# Side-chain swaps in a minibinder against a prolamin-like protein

A helical phenylalanine, set among leucines and bordered by polar and charged side chains, marked the binding site on this target, a prolamin-like domain-containing protein from Phaseoleae. The binder was a helical miniprotein of 68 residues. No design was made or assayed, so all structures and outcomes here were computed rather than measured.

Target sequence: MAEITAPDKEESLLECARHIGSYCGNEVLDSLPSHAKTTVSADCCYKIIQTGYSCHTRLTLFVLQSDSEYKHANLTRVLAKNDKIFHKCDYATQPESQRYLSKCVEKIGIHCGKEVFDKLVYNKNNITGCCCDKLVDMGLRCHINMVKALIRTPALRDIDAVQFLKKSKKIFHQCQPREE

Starting binder: MDKVTEELIEALFGMDPGDAEEARRLYQRFVNSGISTRKLFKLVDESGGDPEKFIKLVREEIDKREKQ

In the starting model, that phenylalanine, target F62, lay against binder L8 from helix 1 and L40 from helix 3. Binder F41 and V44 covered the target's stretch from L14 to L29, while T37, R38 and D45 supplied polar contacts. Each trial made a swap in the template, meaning the best design up to that point.

## Trial 1. F to Y at position 54

The swap of F to Y at position 54, in binder helix 4, was predicted to be affinity-neutral. Either ring rested on target L14, so the added hydroxyl seemed to be tolerated. Elsewhere, binder Y27 gained hydrogen bonds to target Q65 and S66, and binder F30 met target F62, without evident benefit. The starting design remained the template.

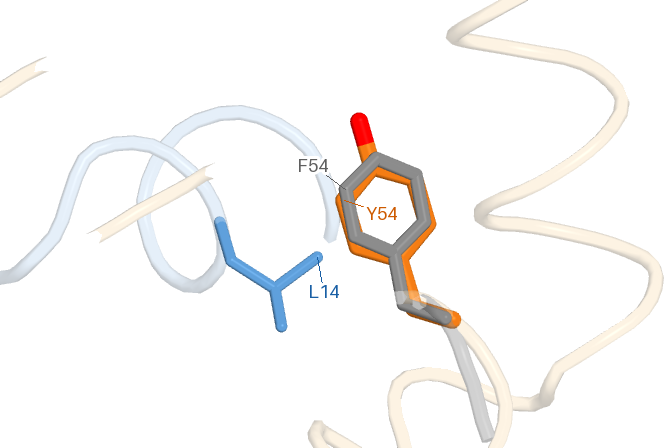
F to Y at position 54 beside target L14, with the old side chain gray, the new one orange and the target residue blue. Dashes in these pictures mark polar contacts in a single prediction; the text counts only contacts that most of the models share.

## Trial 2. G to D at position 49

The binder was altered by G to D at position 49, and its modelled grip stayed as it was. This loop glycine had only grazed target L14 and R18, whereas aspartate formed a salt bridge with R18. Binder P51 came away from target L14, possibly offsetting the gain. The swap was not kept.

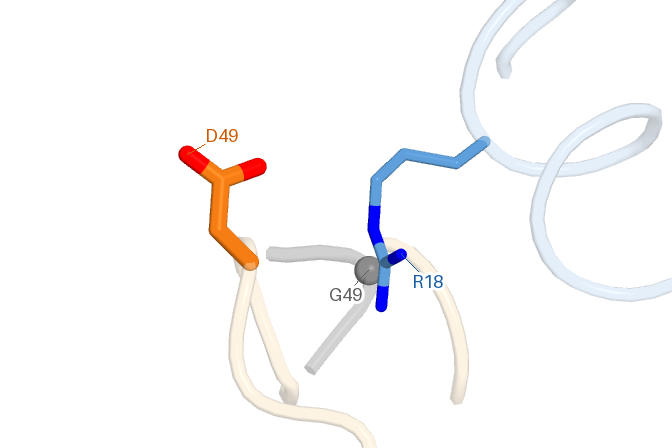
G to D at position 49, with target R18.

## Trial 3. P to Y at position 51

Carrying P to Y at position 51, the predicted complex appeared as stable as the template's. Tyrosine took over proline's contact from helix 4 to target L14. Binder M1 reached target Q65 and binder L12 met target L13 and L14, but binder E7 lost both its salt bridge to target R58 and its proximity to the like-charged target E10. Proline stayed.

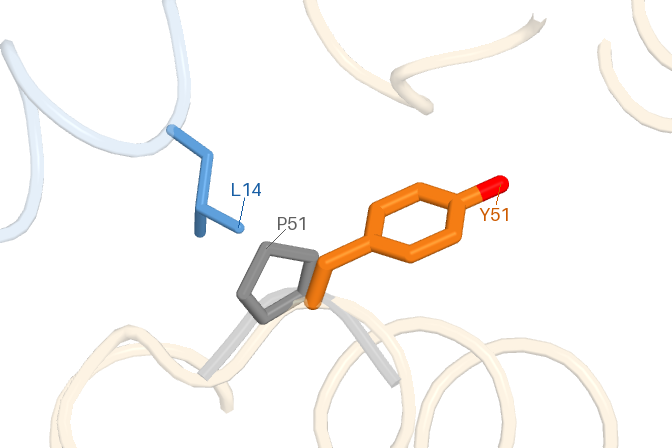
P to Y at position 51, with target L14.

## Trial 4. D to E at position 45

Relative to the template, D to E at position 45 made the computed interaction neither stronger nor weaker. The helix 3 aspartate had nestled against target S22, hydrogen bonding to its side chain and backbone. The longer glutamate kept only the side-chain bond, suggesting that the exact fit mattered little. The template was unchanged.

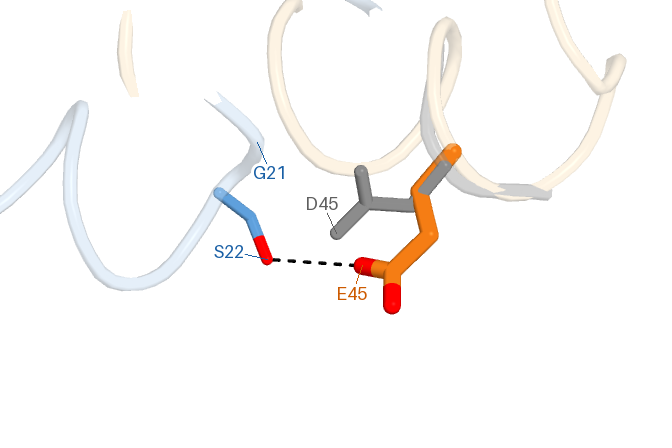
D to E at position 45, with target G21 and S22.

## Trial 5. T to L at position 37

The swap of T to L at position 37, in helix 3, sharply reduced predicted affinity. Threonine had touched target L29 and V63 while making backbone and side-chain hydrogen bonds with target D67. Leucine reached target L29, L59, F62 and V63, but the bonds to D67 vanished and the binder sat differently. The small polar residue probably helped set the binder's position in a way that extra hydrophobic contact could not replace. Threonine was retained.

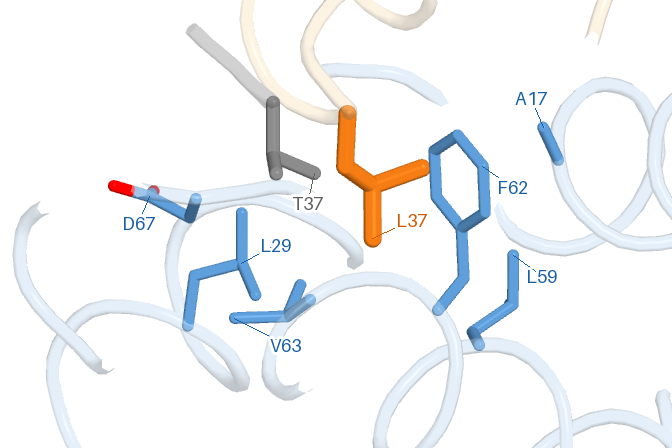
T to L at position 37, with target A17, L29, L59, F62, V63 and D67.

## Trial 6. R to G at position 38

Altering the binder by R to G at position 38 loosened its predicted grip. From helix 3, arginine had lain along target L29, hydrogen bonded to N26 and formed a salt bridge with D30. Glycine merely brushed N26 and L29, and binder F41 lost contact with target G21. The missing side chain likely explained the decline, perhaps along with glycine's tendency to destabilize helices. The swap was dropped.

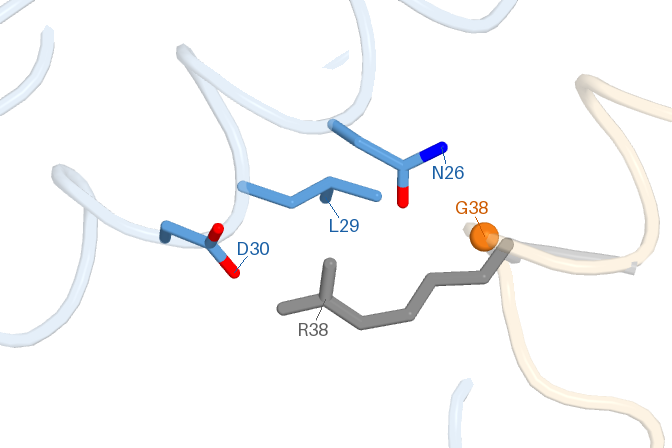
R to G at position 38, with target N26, L29 and D30.

## Trial 7. R to E at position 38

With R to E at position 38, the modelled complex appeared far less stable than the template's. The binder could no longer be placed reliably, so no new contacts could be read. A plausible cause was repulsion, since an acid now stood where arginine had paired with target D30. Arginine stayed.

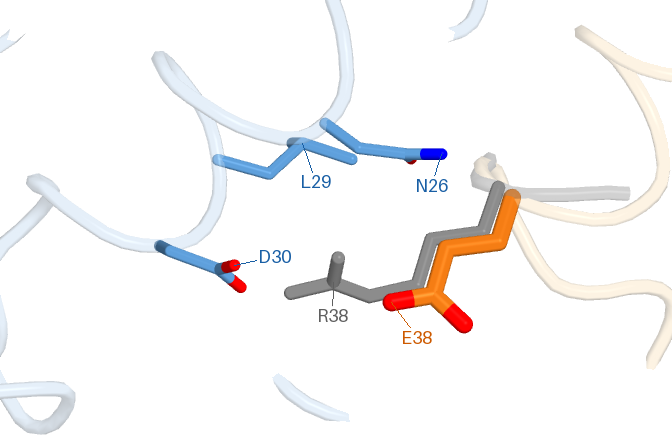
R to E at position 38, with target N26, L29 and D30.

## Trial 8. R to K at position 65

Compared with the template, R to K at position 65 left the predicted interaction about as strong. Neither side chain at this helix 4 position made lasting contact with the target. Binder E7 parted from target R58 and E10, giving up an attraction and a repulsion together. The swap was not adopted.

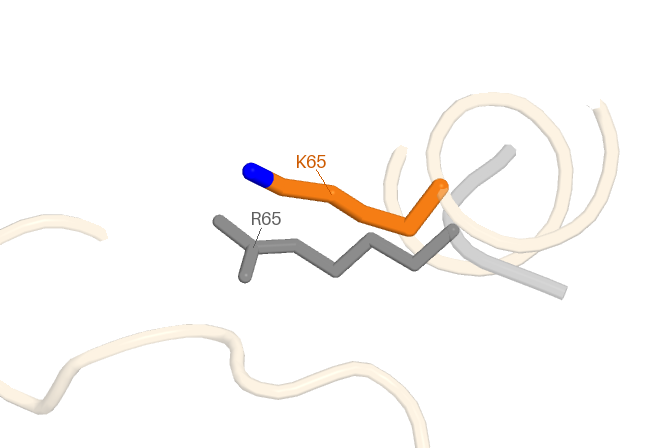
R to K at position 65, with no target residue near enough to draw.

## Trial 9. L to I at position 12

The swap of L to I at position 12, in helix 1, was computed to be affinity-neutral. Leucine had only skimmed target F62, while isoleucine settled against both L13 and F62. Binder F30 also met target F62, and binder E7 again left target R58 and E10. These shifts brought no net advantage, and leucine remained.

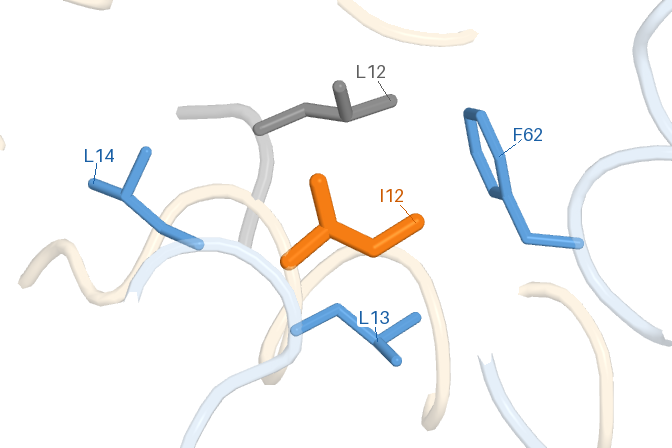
L to I at position 12, with target L13, L14 and F62 and the old binder overlaid on the new pose.

## Trial 10. G to K at position 14

The binder was altered by G to K at position 14, and its expected grip was unchanged. Neither glycine nor lysine engaged the target steadily from this loop, so the new charge apparently had no partner there. The template stood.

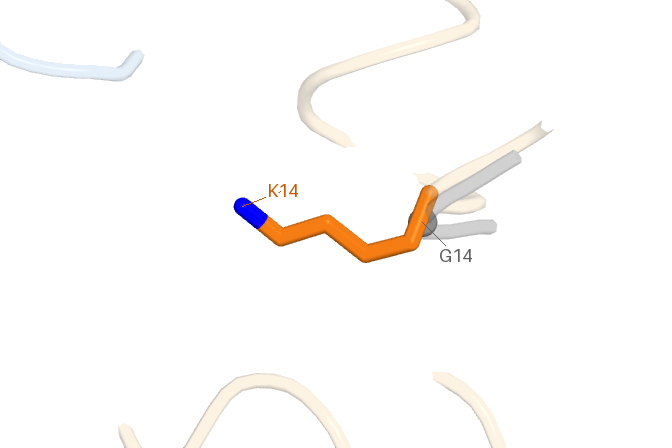
G to K at position 14, with no target residue close enough to show.

## Trial 11. F to M at position 54

Carrying F to M at position 54, the computed complex appeared much less stable than the template's. Methionine still touched target L14, as phenylalanine had, so the contacts did not explain the drop. Since tyrosine had been tolerated, a rigid aromatic ring may have been needed to brace this part of the binder. Phenylalanine was kept.

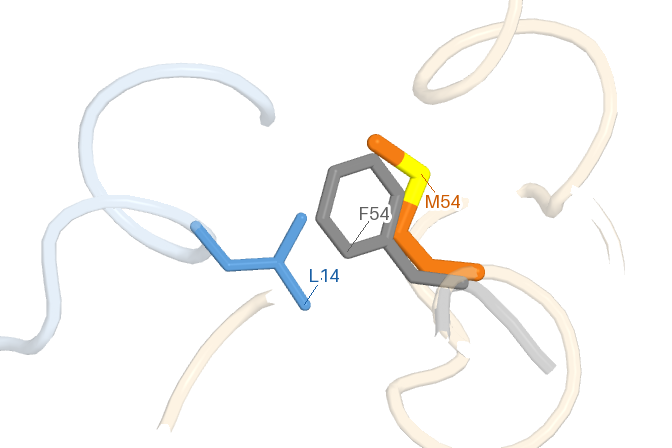
F to M at position 54, with target L14.

## Trial 12. L to I at position 40

Relative to the template, L to I at position 40 neither strengthened nor weakened the modelled interaction. Both isomers pressed on target F62 from helix 3, offering the ring a similar hydrophobic surface. Binder F30 and T37 also reached that ring, and binder L8 met target L13, to no clear effect. Leucine stayed.

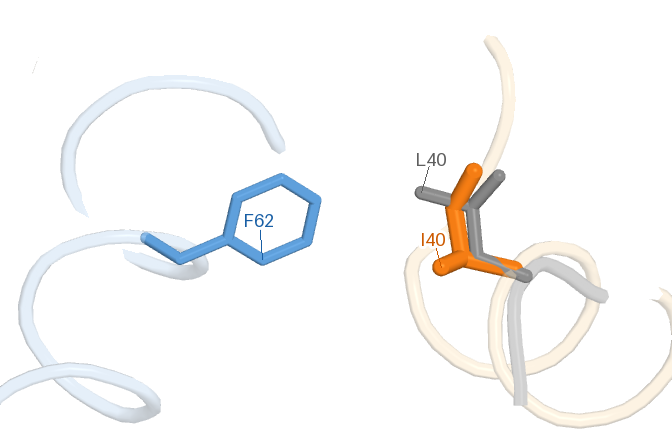
L to I at position 40, with target F62.

## Trial 13. D to I at position 45

The swap of D to I at position 45 was predicted to reduce affinity. Isoleucine lost aspartate's hydrogen bonds to target S22 and made only glancing contact with G21 and S22. Binder R38 also lost its bond to target N26. A hydrophobic side chain with little to bury against probably suited this polar spot poorly, and the swap was discarded.

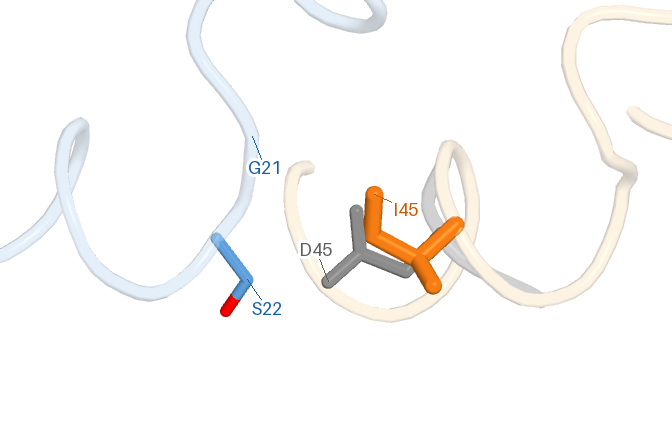
D to I at position 45, with target G21 and S22.

## Trial 14. L to A at position 8

Altering the binder by L to A at position 8 tightened its predicted grip. The helix 1 leucine had leaned on target F62 and Q65, while alanine touched only F62. Around it, binder V4 met target Q65, binder Y27 hydrogen bonded to target S66, and binder F30 reached target F62, although binder R38 lost its bond to target N26.

The smaller side chain may have let helices 1 and 2 seat more comfortably. Similar Y27 and F30 contacts had appeared in trial 1 without benefit, so they were unlikely to be the whole explanation. This design became the template.

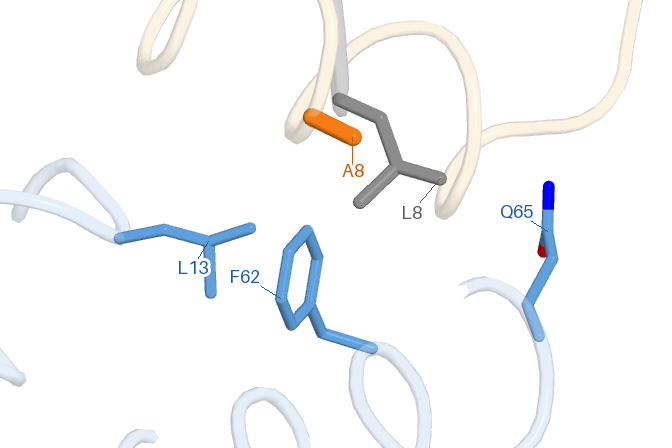
L to A at position 8, with target L13, F62 and Q65.

## Trial 15. A to F at position 11

With A to F at position 11 added, the modelled complex appeared more stable than that of the new template. There, the helix 1 alanine had scarcely reached target L13 and L14. Phenylalanine lay against both and against target F62, probably filling a hydrophobic space too large for a methyl group. Binder Y27 also gained a hydrogen bond to the backbone of target Q65 and settled against S66. The design carrying both A8 and F11 became the template.

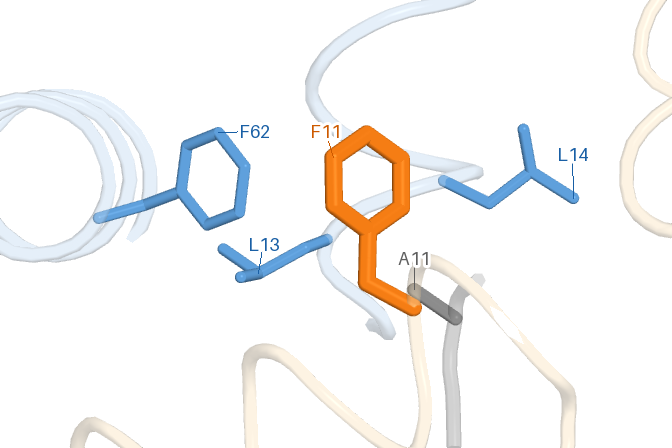
A to F at position 11, with target L13, L14 and F62.

## Trial 16. V to L at position 4

Against this template, V to L at position 4 made the predicted interaction neither stronger nor weaker. Both residues rested on target L61 and Q65 from helix 1, and leucine's extra length found no new partner. Valine was retained.

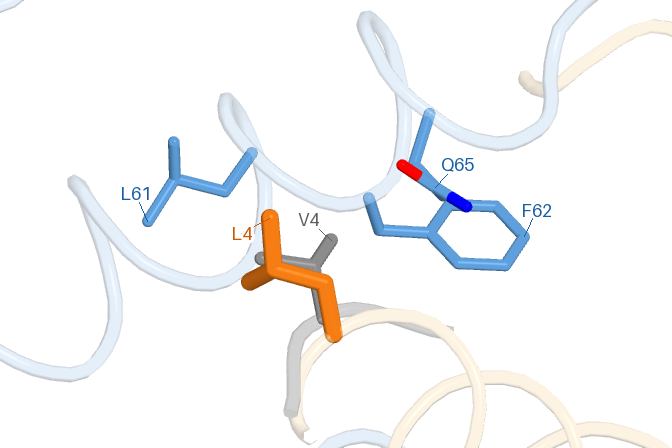
V to L at position 4, with target L61, F62 and Q65.

## Trial 17. P to D at position 51

The swap of P to D at position 51 was neutral for computed affinity. Aspartate preserved the contact with target L14 and added a salt bridge to R18. Binder D2 also bonded to target Q65, and binder F11 reached target A17. As in trial 2, pairing with target R18 brought no advantage, perhaps because water competed for the charges. The swap was not carried forward.

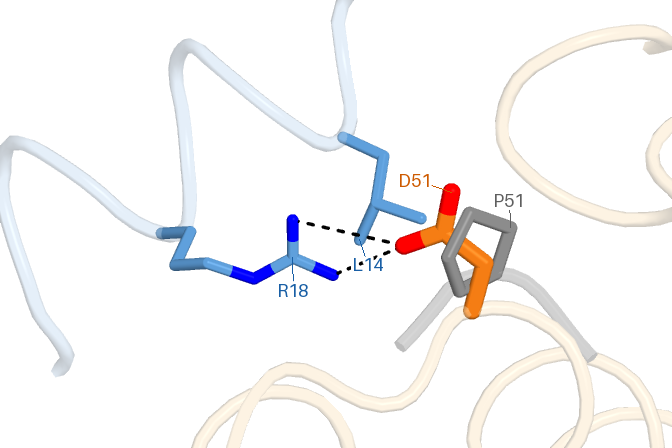
P to D at position 51, with target L14 and R18.

## Trial 18. D to T at position 45

The binder was altered by D to T at position 45, and its predicted grip held steady. Aspartate's hydrogen bond to target S22 gave way to a faint touch. Taken with glutamate and isoleucine on the earlier template, this suggested that polarity mattered more here than the bond itself. Aspartate stayed.

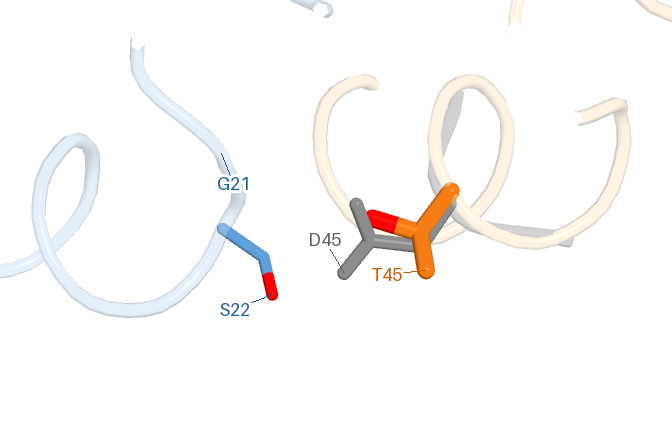
D to T at position 45, with target G21 and S22.

## The final design

The best design came from trial 15, combining L to A at position 8 with A to F at position 11. It was predicted to bind far better than the starting binder, and its interface was modelled with confidence.

Final binder: MDKVTEEAIEFLFGMDPGDAEEARRLYQRFVNSGISTRKLFKLVDESGGDPEKFIKLVREEIDKREKQ

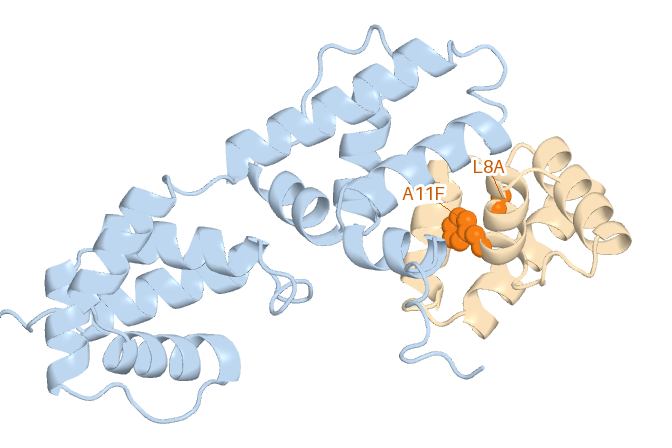
The whole final complex, with the target pale blue, the binder pale orange and the changed side chains, A8 and F11, as orange spheres.

## What this target wanted from a binder

The predictions favored a well-fitted hydrophobic face over target L13, L14 and F62, with a small residue at binder position 8 and a large aromatic at 11. Similar aliphatic residues were interchangeable at 4, 12 and 40. Binder F41 and V44 covered the neighboring surface, and binder Y27 and F30 lay by target S66, but none of these was varied.

The models also favored threonine at binder position 37 to bond with target D67, arginine at 38 opposite target D30, a polar residue at 45 near target S22, and an aromatic ring at 54 by target L14. They disfavored leucine at 37, glycine or especially glutamate at 38, isoleucine at 45 and methionine at 54. Added salt bridges to target R18 and swaps away from the interface brought no predicted gain.